# Minibinder variants against a PIN domain-containing protein

The target is a PIN domain-containing protein from a Micrarchaeota archaeon.

Target sequence: MATKICLDTDVVLDFFKGDMKTVQKIKQYSQADKLCLTSLSYFELLTVIRGSPRWEIVNIVEKMEMLDFDRKAAVRASKIYENAVETHLQLGMRELVIASVCISNKALLLTGKRQPYEGIKGLKFV

Starting binder: DEEKENYKFFAKNFKKALKKIDFPVKLTDKQLKEIKKKINKSDELNPSVAVKYLAKLLKKASGSKKATKADKKKASKVIAAYFKALWDYIQSN

Folding the sequences together gives this model.
């Protein structure tokens, strides 16, 4: 069964900017694994992709599997939040949502910035 | 070094896009570096700056005083083809 590799917003942006290390890292997983993004990252990308050729970029993004913040992810998010309160973990709302979606889908997170996610039990990185 | 290798990677993929679109102007390394810079500008992804630059190069090559609608459309297609070339690269063996 193919592993789901979830690209954080910053990784998708670096891909389109042609950052060699980012592109090569994504390539490492693209043949045998499933490239995904969360609906939150999709929203963030829609807010930062500007001008022409915007639609062509969005069409490429849409080739990846979309992972939604659904009821299952919401239950996971509540458990992550409770643990964060118990352990005094400072956790941003975007990171909570992305992590819950990744965990619910058994996806590995590929992000350029792991620090905002550190301490979240069950979240696995590439 | 890393910057030189990053440029070579960019140029390789951008030249594939230029060939696919049959772009009528041969670009120098200086021009390719400028396009790379414009694509990488800021915390947003706004390729319109790179599109405008390419359209000006087409205008100059034709001897026209201003970029035509067709120049801007061809420039936009090159930038789109570049993003497609990156996607194709990650799908290739």
């Amino acid at each position: 069964m193919a592993t789901k590799i979830c690209l954080d917003t910053d990784v998708v942006l670096d891909f389109f900017k042609g950052d060699m290390k980012t592109v090569q890292k994504i390539k490492q997983y693209s043949q045998a694994d499933k490239l995904c993004l969360t609906s939150l990252s999709y929203f963030e990308l829609l807010t930062v992709i500007r001008g022409s050729p915007r639609w062509e970029i969005v069409n490429i993004v849409e080739k990846m599997e979309m992972l939604d913040f659904d009821r299952k992810a919401a239950v996971r998010a509540s458990k992550i939040y409770e643990n964060a309160v118990e352990t005094h973990l400072q956790l941003g709302m975007r990171e909570l949502v992305i992590a819950s979606v990744c965990i619910s889908n058994k996806a590995l997170l590929l992000t350029g910035k792991r620090q905002p996610y550190e301490g979240i039990k069950g979240l696995k990185f590439v | 070094d890393e910057e030189k290798e990053n440029y070579k990677f960019f140029a390789k993929n951008f030249k594939k896009a230029l060939k696919k679109i049959d772009f009528p102007v041969k670009l120098t390394d200086k021009q390719l570096k400028e396009i790379k810079k414009k694509i990488n500008k800021s915390d947003e992804l706004n390729p319109s700056v790179a599109v405008k630059y390419l359209a000006k190069l087409l205008k100059k090559a034709s001897g026209s005083k201003k970029a035509t609608k067709a120049d801007k459309k061809k420039a936009s297609k090159v930038i789109a083809a570049y993003f497609k070339a990156l996607w194709d690269y990650i799908q290739s063996n």

All structures and binding effects here come from computation, not measurement.

## Helices 1 and 4 and the central contacts

The first variant mutates the binder from F to H at position 9 (helix 1) and L to E at 86 (helix 4). F9 rests on target M20 and V23, and L86 on target F15, F16 and G18. Set against the starting design, it is a weaker predicted binder. H9 keeps only M20 and E86 only F15, suggesting that polar side chains cover this greasy surface poorly.

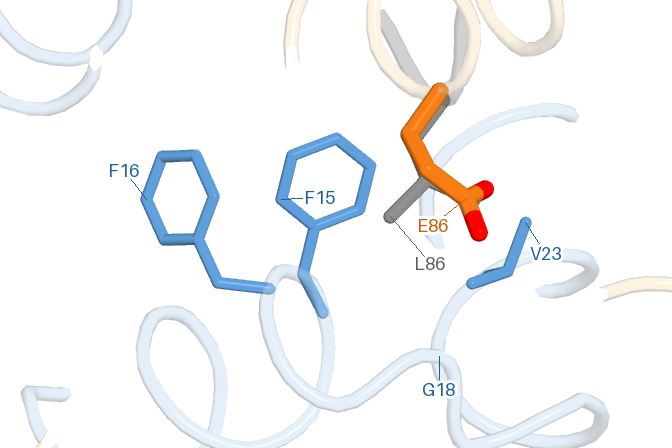
L86E near target F15, F16 and V23, with the old side chain gray, the new one orange and target residues blue. These views use one predicted model apiece and draw its polar contacts as dashes; the text follows the consensus of the predictions, so the two can differ.

Next come P to G at 47 (helix 3), and Y to K at 89 and I to E at 90 (helix 4). P47 touches target P53 and I57, while Y89 and I90 share target V23 and K27. Interaction is predicted to be strongly disfavoured. G47 gains a backbone hydrogen bond to target R50, but K89 and E90 make no lasting contact, plausibly because charges cannot replace nonpolar packing.

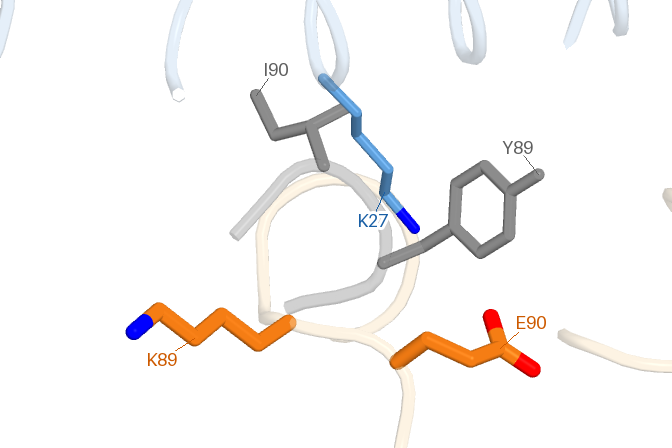
I90E and Y89K near target K27, with the old binder overlaid on the new pose.

Helix 4 then takes F to L at 83 and Q to T at 91. F83 lies against target F16 and I57; Q91 grazes target S30. In the model, the pair appears to compromise binding. Both replacements keep those partners, though binder P47 loses target I57, so the cause is unclear. The starting design remains the current lead.

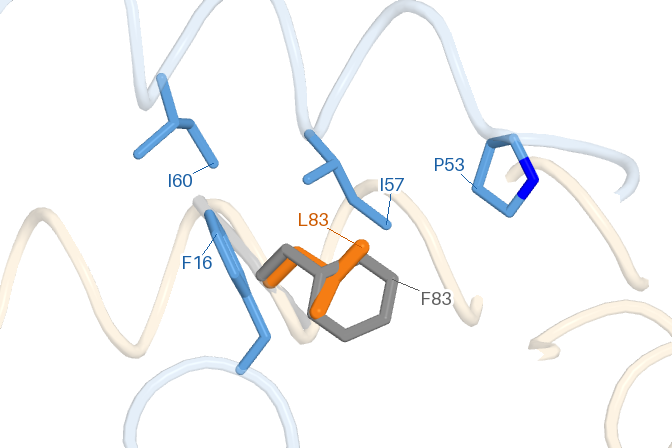
F83L beside target F16, P53, I57 and I60.

I to L at 39 (helix 2) accompanies Y to F at 82 (helix 4). Both old residues skim target F16 and K17. After these mutations, the binder is predicted to bind tighter. The new residues remain peripheral, but binder F83 reaches target P53 and E56, while binder L45 gains target K17 and loses its backbone hydrogen bonds. Subtle repacking may be responsible. This variant becomes the current lead.

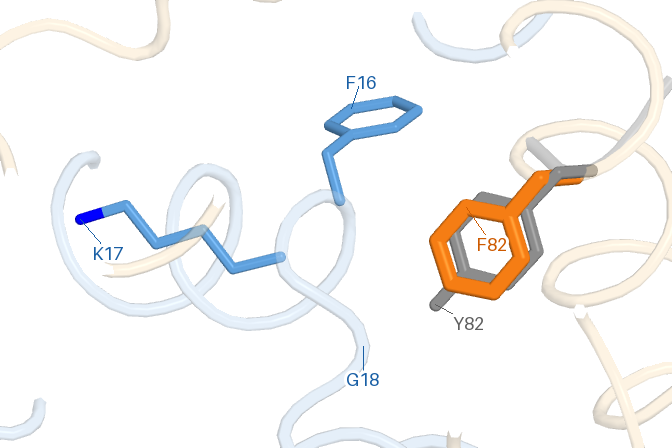
Y82F beside target F16, K17 and G18.

## Around the loop before helix 3

The next variant combines E to G at loop position 44, P to L at 47 and F to A at 83. E44 touches target V48, P47 only brushes the target's R50–P53 loop, and F83 contacts target F16, P53, E56 and I57. Set against the current lead, it is a stronger predicted binder.

L47 lies along target R50–R54 and I57, and its backbone hydrogen-bonds to R50. The G44 backbone bonds to target K17, binder L45 regains backbone bonds to target V48 and R50, and A83 retains F16 and I57. Replacing proline frees a backbone NH, and less bulk at 83 may let the binder settle closer, but no mutation is isolated. All three carry forward into the current lead.

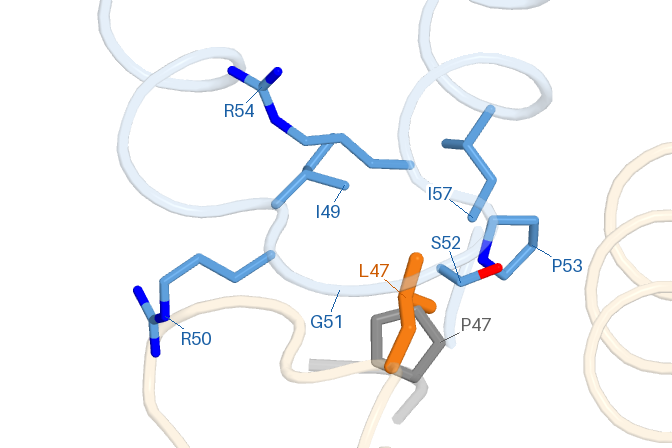
P47L alongside target I49 through R54 and I57.

D to P at loop position 43 joins S to D at 48 (helix 3) and F to N at 82. D43 grazes target L13 and K17, S48 grazes target R50–S52, and F82 touches target G18. Predicted interaction is essentially unaffected. D48 hydrogen-bonds to the target S52 backbone, while P43 and N82 contribute little and binder S42 loses its bond to K17. Gains and losses may cancel, and the lead stays.

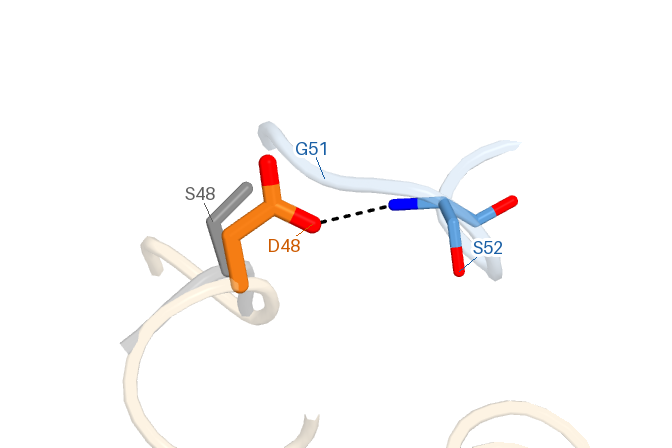
S48D beside target G51 and S52.

L to K at 39 comes with D to A at 43, both replacing residues that lightly touch target K17. The computation suggests severely compromised binding. K39 still skims K17 and A43 has no stable partner, while binder G44, L45 and L47 lose backbone bonds. Since proline at 43 was tolerated, the charge at 39 is the likelier cause, perhaps by disturbing the loop.

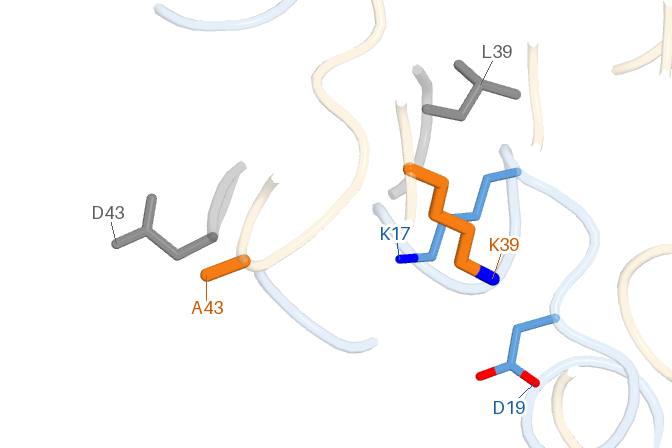
L39K and D43A near target K17 and D19, with the old binder overlaid on the new pose.

F to V at 9 is paired with S to I at 76 (helix 4). F9 covers target M20 and V23; S76 hydrogen-bonds to target S52. Afterwards, the modelled binder likely binds much more loosely. V9 no longer reaches V23, and I76 trades the bond for packing against target S52 and P53. Either loss could matter.

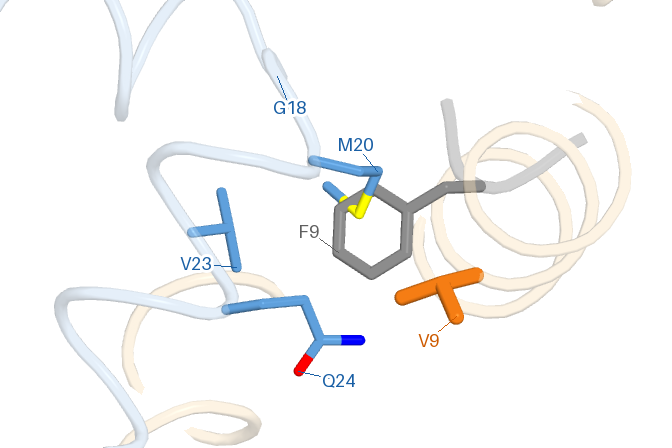
V in place of F9, near target G18, M20, V23 and Q24.

Another variant has L to I at 39, S to A at 48 and S to N at 76. L39 skims target K17, while both serines sit by target S52, with S76 bonded to it. It is a far weaker predicted binder than the current lead. No reliable binding arrangement emerges, so contacts cannot explain why.

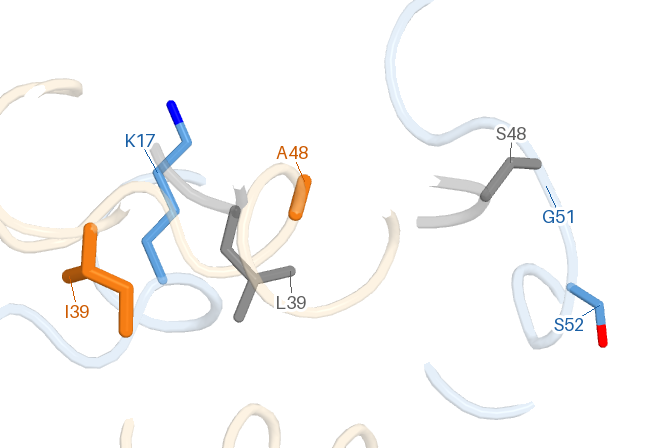
S48A and L39I near target K17, G51 and S52, with the variant overlaid on the earlier design's pose.

L to Q at 47 and L to V at 86 alter the leucines lying along target R50–R54 and over target F15, F16 and G18, respectively. Interaction is expected to be disfavoured. Q47 hydrogen-bonds to the target backbone at R50 and P53 but covers less of the loop, and binder L45 loses its backbone bonds. V86 gives up F16 and G18 for target V23. Leucine's nonpolar reach may suit both sites better.

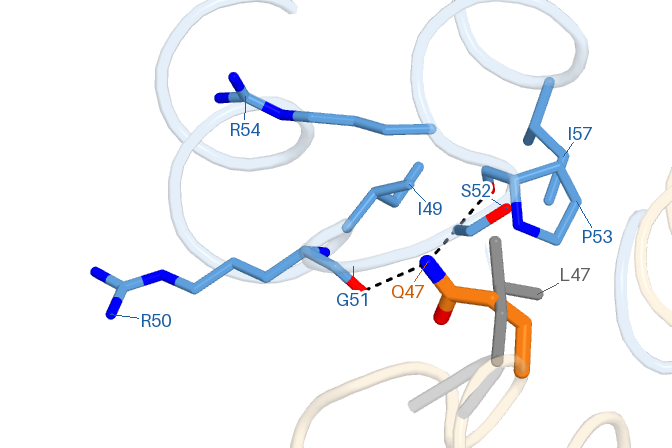
L47Q alongside target I49 through R54 and I57.

## The binder's ends and the face of helix 4

N to E at 6 (helix 1) accompanies S to N at 92, near the C-terminus. N6 hydrogen-bonds to target D19 and M20, and S92 to target K27 and Q31. In the prediction, the pair appears neutral. E6 keeps the M20 bond and adds packing there but brings like charge near D19, while N92 loses its bonds. These edge contacts seem to matter little. The lead is unchanged.

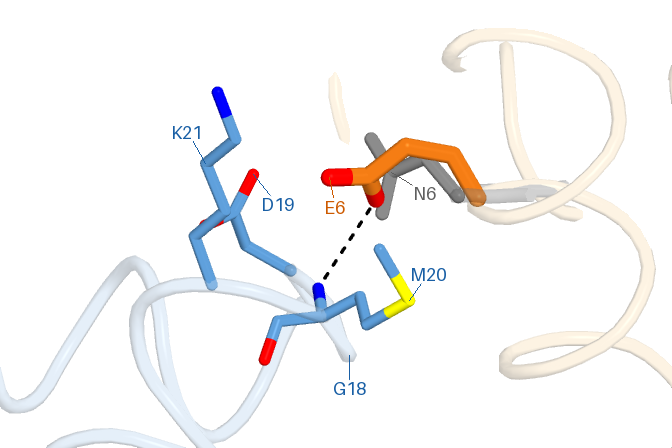
N6E beside target G18 through K21.

Helix 4 takes I to Y at 79, A to E at 80 and A to V at 83. I79 and A80 meet target P53, A80 also meets target E56, and A83 faces target F16 and I57. The modelled binder likely binds far more loosely. None of the replacements holds a contact, suggesting that the added bulk and charge dislodge this face.

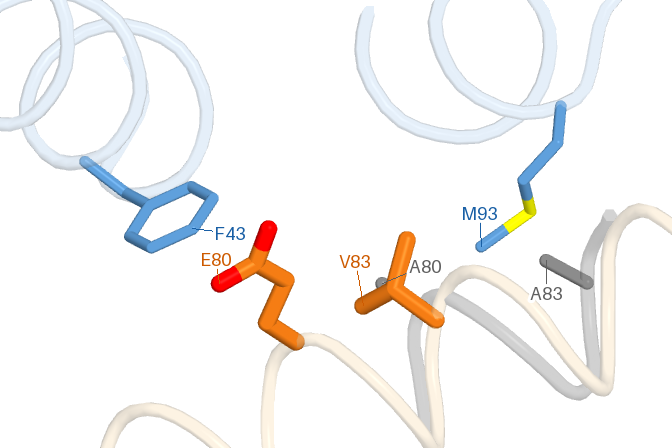
A83V and A80E with target F43 and M93, the old binder overlaid on the new pose.

F to Y at 9 and A to G at 83 change the residues against target M20/V23 and F16/I57, respectively. The variant is a weaker predicted binder than the current lead. Y9 keeps both partners, but G83 only grazes its own, and binder L47 loses target R54 and I57. Glycine may leave a gap or loosen the helix, though tyrosine could also contribute.

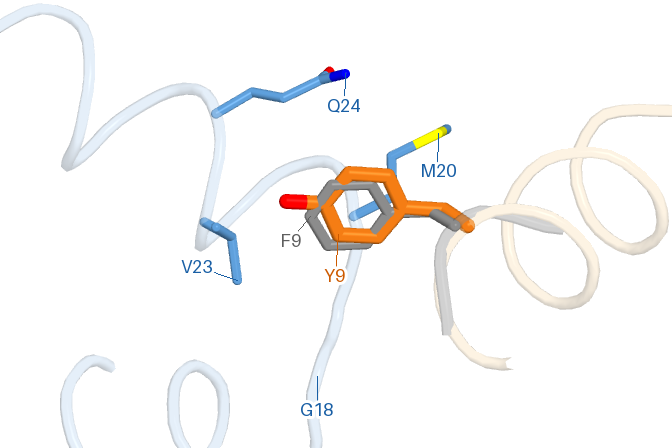
F9Y beside target G18, M20, V23 and Q24.

A to E at 80 returns, now with F to L at 82. A80 touches target P53 and E56, and F82 target G18. Interaction is predicted to be heavily disfavoured. E80 keeps its neighbours, while L82 just brushes target F16. Because asparagine at 82 was tolerated, a bulky acid beside acidic E56 is the more plausible problem.

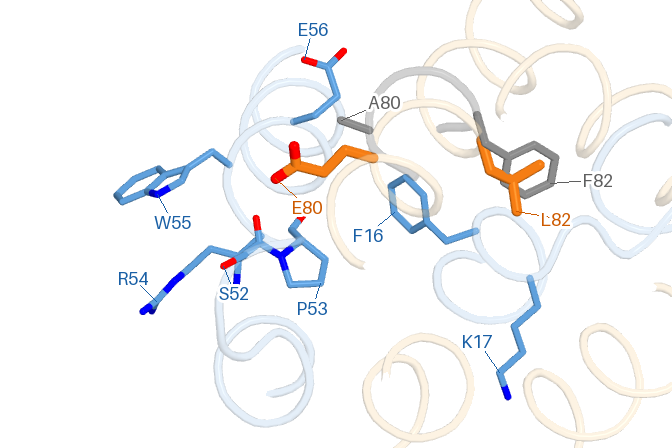
A80E and F82L near target F16, K17 and S52 through E56.

L to E at 39 goes with A to M at 83. L39 grazes target K17, and A83 sits against target F16 and I57. In the model, binding appears badly compromised. No dependable complex results; charge at 39 and crowding at 83 are both possible causes.

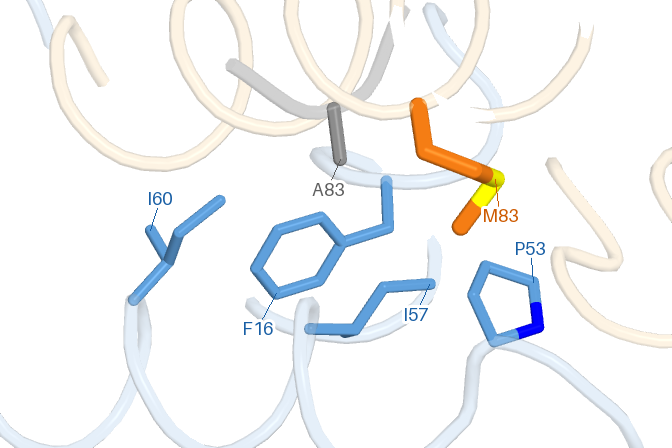
A83M near target F16, P53, I57 and I60, with the variant overlaid on the earlier design's pose.

## Helix 1 and the loop region

E to F at 2 (helix 1) joins S to F at 48. E2 forms a salt bridge with target K21, and S48 skims target R50–S52. The binder is expected to bind much more loosely. Its placement is uncertain, but phenylalanine cannot form that salt bridge and may be too large beside the target loop.

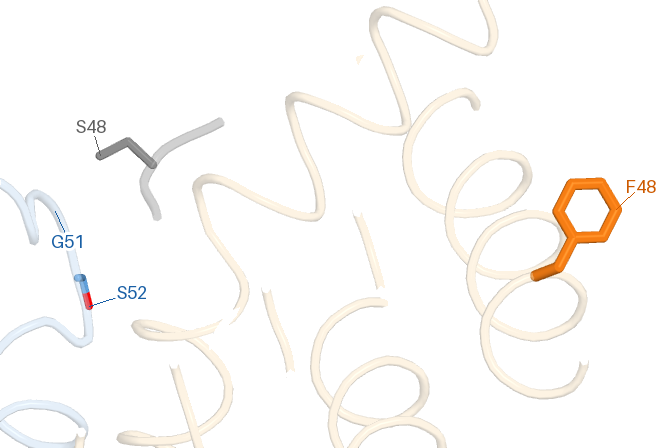
S48F near target G51 and S52, with the variant overlaid on the earlier design's pose.

E to W at 5 (helix 1) comes with L to Q at loop position 45. E5 touches target M20; L45 contacts target K17 and I49, its backbone bonded to target V48 and R50. Against the current lead, this is a much weaker predicted binder. It finds no convincing orientation. Losing a nonpolar anchor at 45 could explain this, as could tryptophan's bulk.

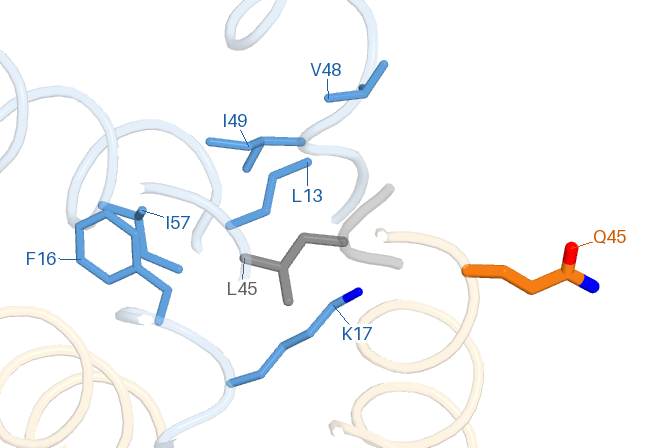
L45Q near target L13, F16, K17, V48, I49 and I57, with the variant overlaid on the earlier design's pose.

## What the target wants

The best predicted design carries L39, G44, L47, F82 and A83 in place of the starting residues, and its interface is modelled with confidence.

Final binder: DEEKENYKFFAKNFKKALKKIDFPVKLTDKQLKEIKKKLNKSDGLNLSVAVKYLAKLLKKASGSKKATKADKKKASKVIAAFAKALWDYIQSN

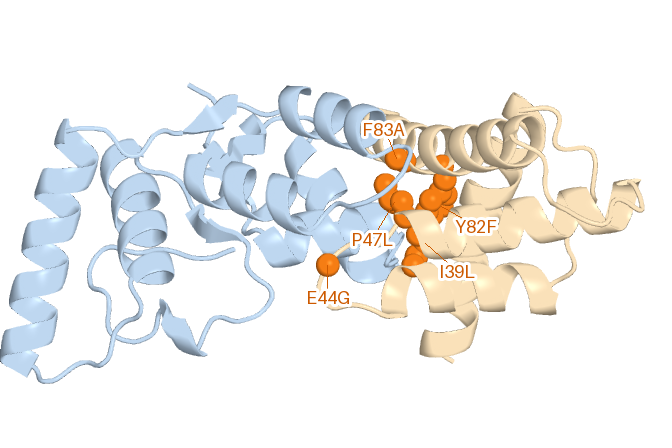
The final complex, with the target pale blue, the binder pale orange and side chains that differ from the start as orange spheres.

The predictions favor nonpolar coverage of target F15, F16, M20, V23 and I57, supplied by binder F9, L47, A83, L86, Y89 and I90. Binder W87, never varied, adds contacts with target L35, I60 and M64. The models also favor backbone hydrogen bonds from binder G44, L45 and L47 to target K17, V48 and R50, with leucine at 39, alanine at 80 and 83, and serine at 76 bonding to target S52.

Binder positions 6, 43, 82 and 92 look more tolerant. Since mutations always came in groups, individual preferences remain inferences, but the predictions argue against charges at 39, 80, 86, 89 and 90, polar replacements for L45 or L47, a large aromatic at 48, and either glycine or added bulk at 83.